# Reshaping a minibinder against a DinB-like protein

The target is a DinB-like domain-containing protein from an unclassified member of candidate division NC10. Its binding site combines the N-terminus with several helices and loops, offering both aromatic and charged side chains.

Target sequence: MNPYAKYLENRDPLTVAAATPTKIVSLIRGLTPRQLAKRPAPGKWSIQEIISHLADTEMVMGCRARWIAFEDHPTLVPFDQEKWATGRAREKESVTETIERFRLLRRSQVRLFRLASTKDFRRTGFHPERGVVTLRVQLETLAGHDLNHLEQIQRLAAQHKTRHEL

Starting 75-residue minibinder: MEETARRVKELYARNKDSLGRVAEDIYRAVVGKPLTPELARETIREAAITLDLGPLSRVEREYYRELIRILREGL

The two are predicted to dock like this:
């Protein structure tokens, strides 16, 4: 079972994926840069770090989706999210820049999925740890991962608004 | 199978305070019924997806790697 698929609850994964960039913007509306950068606890990611993770994941998942769709049973390259997060911190990408990167990459990936045929969705790649991955599983995993992190962002954003007492 | 299930329970107990909801959900699914080869392979796949997407702390990554190792050794 895909541990992220449960978040879909029969929702159309393409509809979920297409809406995610707009939902991120809505959830963070009114937050200051300091609030976006604040970690809720030692070792826990801030809202800004979660959005950056989503953008990095989109680069990886976008490449994988195109490899599966256009090549023959490709090997899918793993990535280390913590190492990527550490490395990217030195780039000092703003939240605005990160959202623009995510939005553009997601738009391209949604277009790929919209044009995919039923046969295309059965195409496969091989991940060294996951095994065989279909294009359909790529889409479902992406959408479920989105929903998981959207819930996380929503919870953190609510904490900042609660602290902002009149 | 019995020994494998015991090792899984011990691993979770040692790391419980450092693990999140996804790890707890996977654990409950594994220990909620007899551990079969099919369940072990499904659990390995779920752990691998979690490792792939993260984000995970170092402790969480080590937990999932060891979970996979224990399950594979039982197959």
């Amino acid at each position: 079972m895909n541990p992220y698929a449960k978040y879909l609850e029969n929702r159309d994964p393409l509809t979920v994926a297409a809406a995610t960039p707009t939902k991120i913007v809505s959830l963070i509306r009114g937050l200051t840069p300091r609030q976006l950068a604040k970690r809720p606890a030692p070792g826990k990611w801030s809202i800004q770090e979660i959005i950056s993770h989503l953008a990095d994941t989109e680069m990886v998942m976008g490449c994988r989706a195109r490899w599966i769709a256009f090549e023959d049973h490709p090997t899918l390259v793993p990535f280390d999210q913590e190492k990527w997060a550490t490395g990217r911190a030195r780039e000092k990408e703003s939240v605005t820049e990160t959202i623009e990167r995510f939005r553009l990459l997601r738009r391209s990936q949604v277009r790929l999925f919209r044009l995919a045929s039923t046969k295309d969705f059965r195409r496969t790649g091989f991940h060294p740890e996951r095994g065989v991955v279909t294009l359909r599983v790529q889409l479902e995993t992406l959408a479920g991962h989105d929903l998981n992190h959207l819930e996380q962002i929503q919870r953190l954003a609510a904490q900042h608004k609660t602290r902002h007492e009149l | 199978m019995e020994e494998t299930a015991r090792r899984v329970k011990e691993l979770y107990a040692r790391n419980k305070d450092s693990l999140g909801r996804v790890a707890e959900d996977i654990y409950r699914a594994v220990v909620g019924k007899p551990l079969t080869p099919e369940l072990a392979r499904e659990t390995i796949r779920e752990a691998a997806i979690t490792l792939d997407l993260g984000p995970l702390s170092r402790v969480e990554r080590e937990y999932y790697r060891e979970l996979i190792r224990i399950l594979r050794e039982g197959l």

All structures here are computed, and every effect on binding is a prediction rather than a measurement. Each candidate is built on the running best and compared with it. Swaps are always in the binder.

## 1. E46Y

E46Y, in helix 3, leaves predicted binding about level. The glutamate lies against target M1 and P3, and tyrosine extends that contact to N2 without evident benefit. The starting design remains the running best.

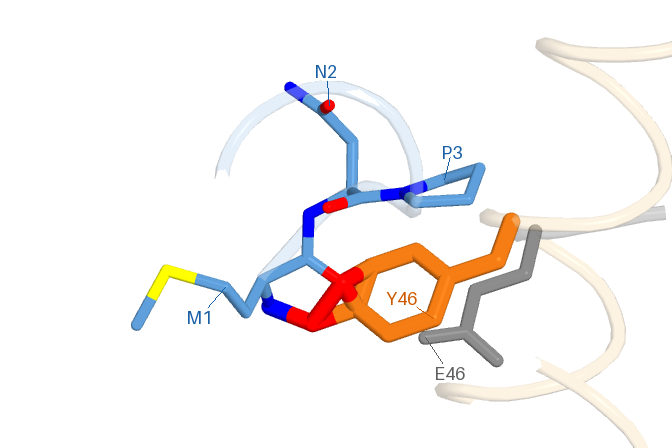
E46Y beside target M1, N2 and P3, with the old side chain gray, the new one orange and target residues blue. The close-ups each come from a single predicted structure, whose polar contacts are dashed; the discussion ignores those that don't recur across predictions.

## 2. D52E

D52E, also in helix 3, makes no appreciable predicted difference. Aspartate forms salt bridges with target R64 and R130 and hydrogen-bonds to H127. The longer glutamate keeps R64 and H127 but exchanges R130 for F79, while binder L53 loses target M61 and T141. The changes may cancel, and D52 stays.

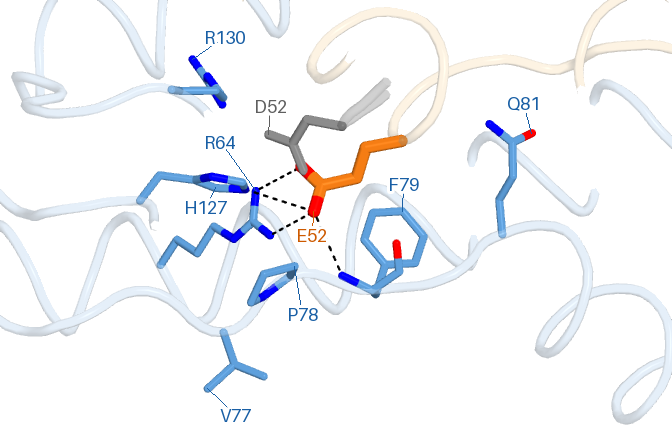
D52E with target R64, F79, Q81, H127 and R130.

## 3. R61K

R61K, in helix 4, is predicted to be neutral. A hydrogen bond to target Q81 gives way to a salt bridge with D80, apparently an even trade. Arginine is retained.

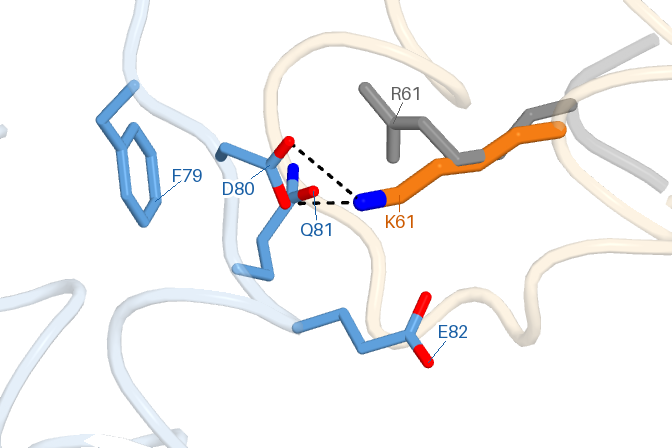
R61K near target F79, D80, Q81 and E82.

## 4. L51V, D52L and P55A

Together, L51V, D52L and P55A give a predicted loss and are dropped. The candidate cannot be placed reliably on the target, so its contacts are unknown. Leucine cannot reproduce the salt bridges of D52, and alanine offers less surface than proline to target W45, H53 and H149. Either could matter, as could L51V.

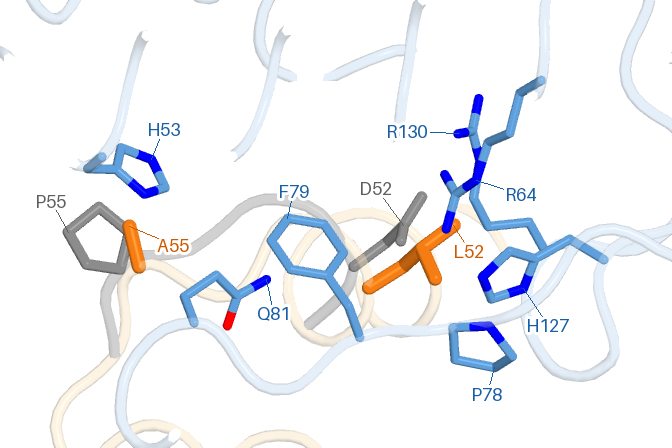
D52L and P55A, laid onto the earlier design's pose, near target H53, R64, H127 and R130.

## 5. E46K

With E46K, the prediction hardly moves. Lysine keeps the contact with target P3 but releases M1, while binder I26 picks up P3. Charge seems to matter little here, and the swap is not kept.

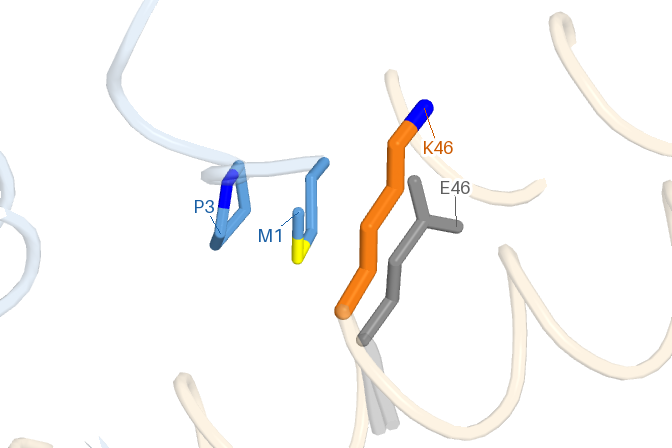
E46K beside target M1 and P3.

## 6. E46F

E46F is another predicted draw. Like tyrosine, phenylalanine adds target N2 to the existing M1 and P3 contacts. Acidic, basic and aromatic residues all fare alike, suggesting a tolerant position, and glutamate stays.

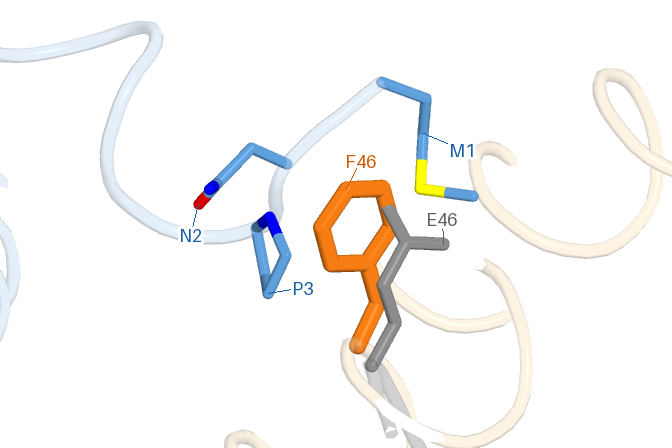
E46F beside target M1, N2 and P3.

## 7. T50V

T50V, in helix 3, brings a predicted gain and becomes the running best. Threonine only grazes target P3, whereas valine settles against it, and binder E42 gains contact with target M1. Replacing a hydroxyl with a methyl preserves the shape and probably suits the nonpolar proline ring better.

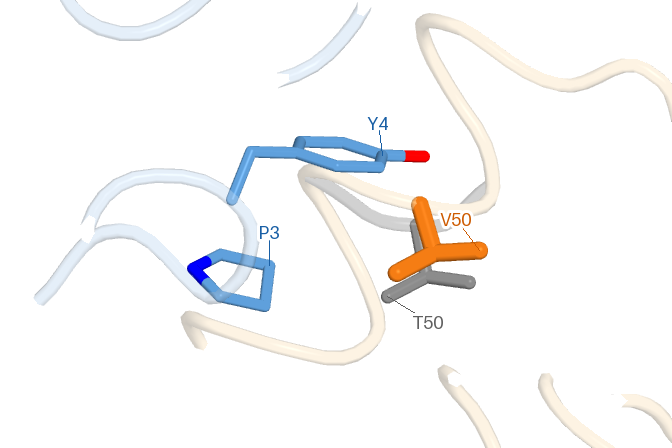
T50V next to target P3 and Y4.

## 8. A48L

A48L, in the same helix, yields a predicted gain and is carried forward. Both alanine and leucine touch target E129 and R130, and binder I49 also picks up a contact with target N2. Charged side chains have hydrocarbon stems, which the larger leucine may cover more fully.

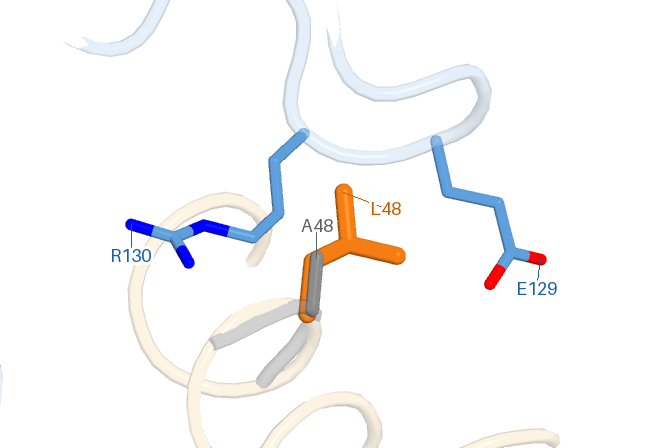
A48L against target E129 and R130.

## 9. G20E

A predicted gain follows G20E, in the loop before helix 2, and the swap joins the running best. Glycine has no lasting target contact, but glutamate forms a salt bridge with target K44. Its neighbors engage too: the binder L19 backbone hydrogen-bonds to K44, R21 hydrogen-bonds to target N148, and V22 meets target Y4. The new charge pair plausibly holds this segment against the site.

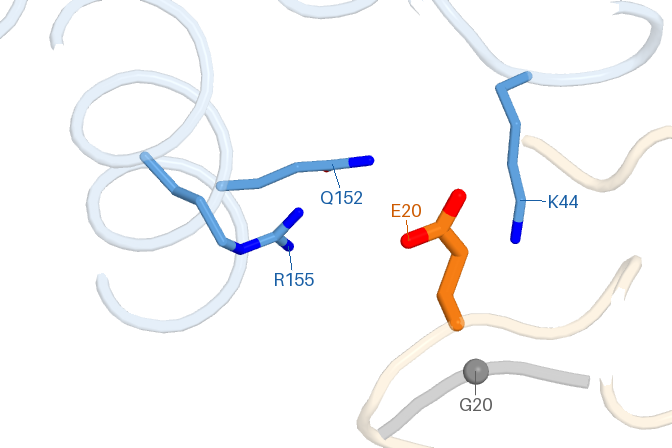
G20E with target K44, Q152 and R155.

## 10. E42D

E42D, in helix 3, has little predicted effect and is set aside. The shorter acid loses the hydrogen bond to the target M1 backbone, and binder R21 loses its bond to target N148. Neither appears essential.

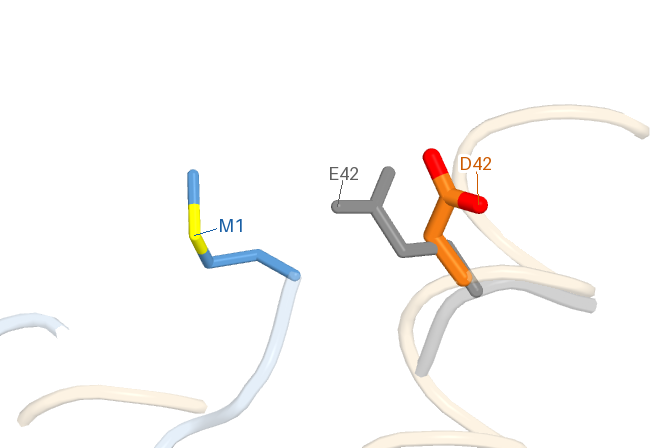
E42D near target M1.

## 11. L48E

L48E produces a predicted loss, so leucine stays. Glutamate still touches target E129, but the salt bridge between binder R65 and E129 disappears. An acid beside another acid is probably unfavorable, and it may also compete for the arginine.

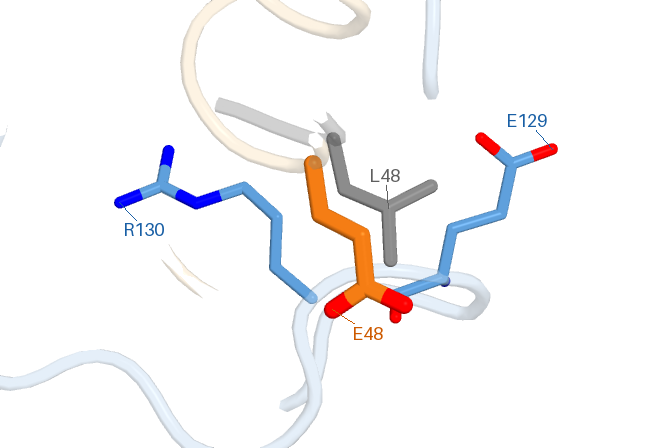
L48E beside target E129 and R130.

## 12. I26L, L48E and P55E

Combining I26L, L48E and P55E results in a predicted loss, and none is kept. In helix 2, L26 gives up isoleucine's contact with target P3, while E48 puts like charge near target E129. In the loop after helix 3, E55 retains target W45 and H53 but trades H149 for I50. Binder V22 and L53 also lose target Y4. L48E is unfavorable alone, so the cost of the other swaps is unresolved.

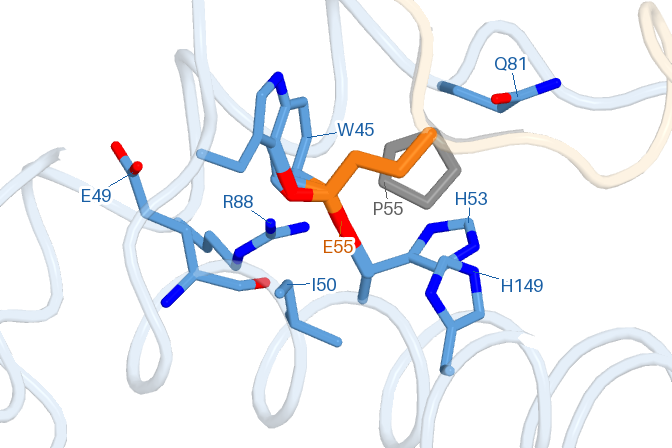
P55E among target W45, I50, H53 and H149.

## 13. L56I

Predicted binding is essentially unchanged by the loop swap L56I. Leucine merely brushes target W45 and E82, while isoleucine contacts W45, H53 and H149 and makes a backbone hydrogen bond to W45. However, binder P55 loses W45, and the G54 backbone loses its bonds to target H53 and H145. The loop seems only to redistribute its contacts, and leucine remains.

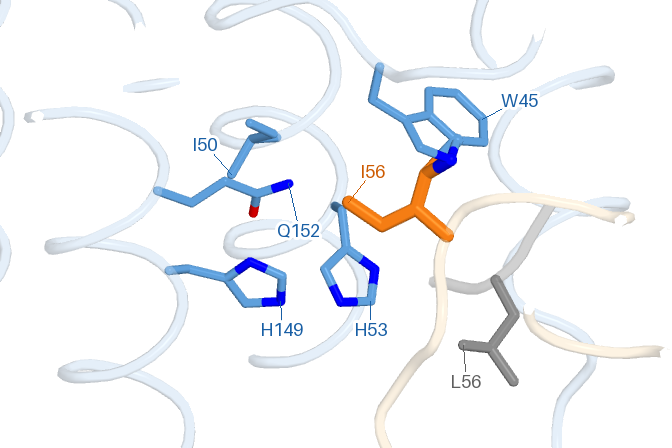
L56I with target W45, H53 and H149.

## 14. L48G, V50I and L53Y

L48G, V50I and L53Y, all in helix 3, cause a large predicted loss and are discarded. Glycine gives up target E129, while isoleucine keeps valine's contacts with target P3 and Y4. Tyrosine retains leucine's target partners Y4, M61, T141 and H145, adding T57 and a backbone bond to Q81. Binder L19, R21 and V22 lose their contacts with target K44, N148 and Y4, respectively. The bulky ring may shift the binder, or glycine may weaken the helix, but no swap can be singled out.

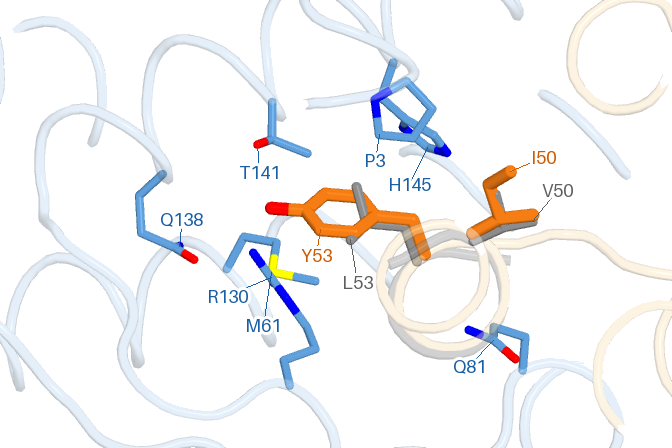
L53Y and V50I near target P3, M61, Q81, T141 and H145.

## 15. A29G, R45Q and S57N

A29G, R45Q and S57N deliver a predicted gain, and all enter the running best. Position 29, in helix 2, has no stable target contact before or after. In helix 3, Q45 just reaches target R130, where arginine had no consistent partner. In the loop, serine skims target G43, W45 and E82, while the longer asparagine hydrogen-bonds to the G43 backbone. That bond is an attractive explanation, although the swaps are only tested together.

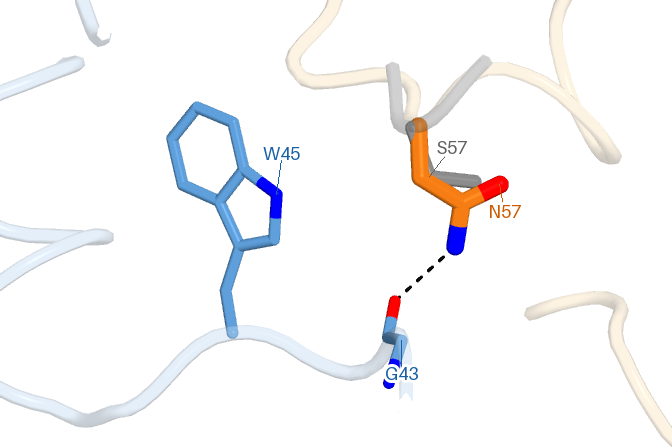
S57N beside target G43 and W45.

## 16. D25Y

D25Y, in helix 2, gives a predicted loss and is not adopted. Aspartate hydrogen-bonds to target Y7, whereas tyrosine lies against K6 and Y7 without that bond. Binder R21 loses target Y7 and E151, and binder I49 loses target N2. The ring probably displaces more useful interactions than it supplies.

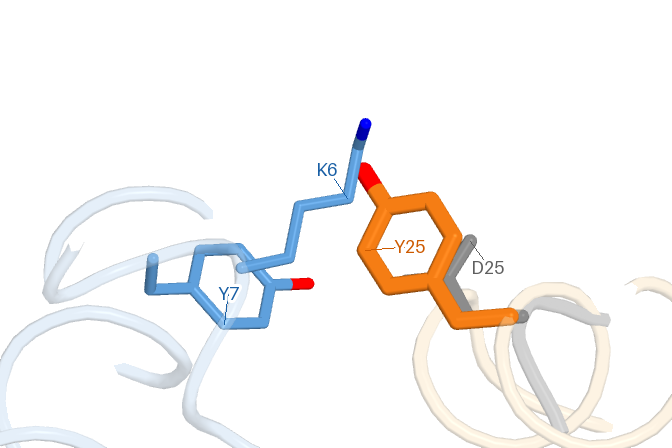
D25Y next to target K6 and Y7.

## The final design

Candidate 15 is the overall best, carrying G20E, A29G, R45Q, A48L, T50V and S57N. It shows a large predicted gain over the start, with a confidently modelled interface.

Final sequence: MEETARRVKELYARNKDSLERVAEDIYRGVVGKPLTPELARETIQEALIVLDLGPLNRVEREYYRELIRILREGL

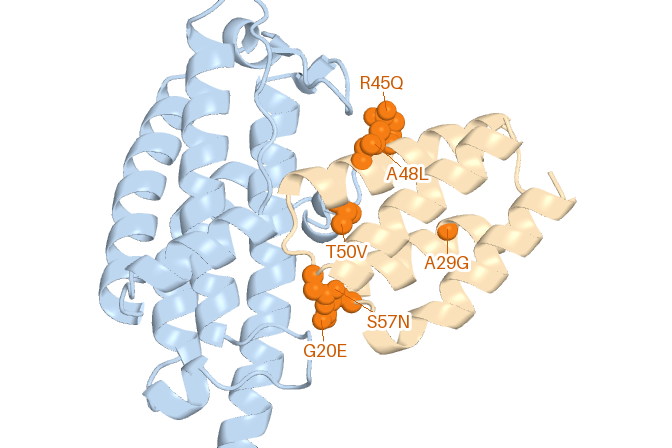
The final complex, with the target pale blue, the binder pale orange and side chains that differ from the start shown as orange spheres.

## What this target wants from a binder

The predictions favor an interface centered on helix 3 and the following loop. Nonpolar binder residues I49 and V50 cover target P3 and Y4, with leucine at 48 against target E129. An acid at 52 pairs with target R64, and aspartate also reaches R130. Binder L53 fits against target Y4, T141 and H145, and P55 against W45, H53 and H149, though both are varied only in combinations.

Around this center, the predictions favor polar partners: an acid at 20 for target K44, aspartate at 25 for Y7, a basic residue at 61 near D80 and Q81, and possibly asparagine at 57 for the G43 backbone. Position 46 tolerates varied chemistry, and 42 takes either acid.

They disfavor glutamate at 48 and tyrosine at 25. Removing the charge at 52 or enlarging 53 calls for caution, though that evidence comes only from combined swaps. Extra contacts alone are a poor guide, especially when neighboring residues lose theirs.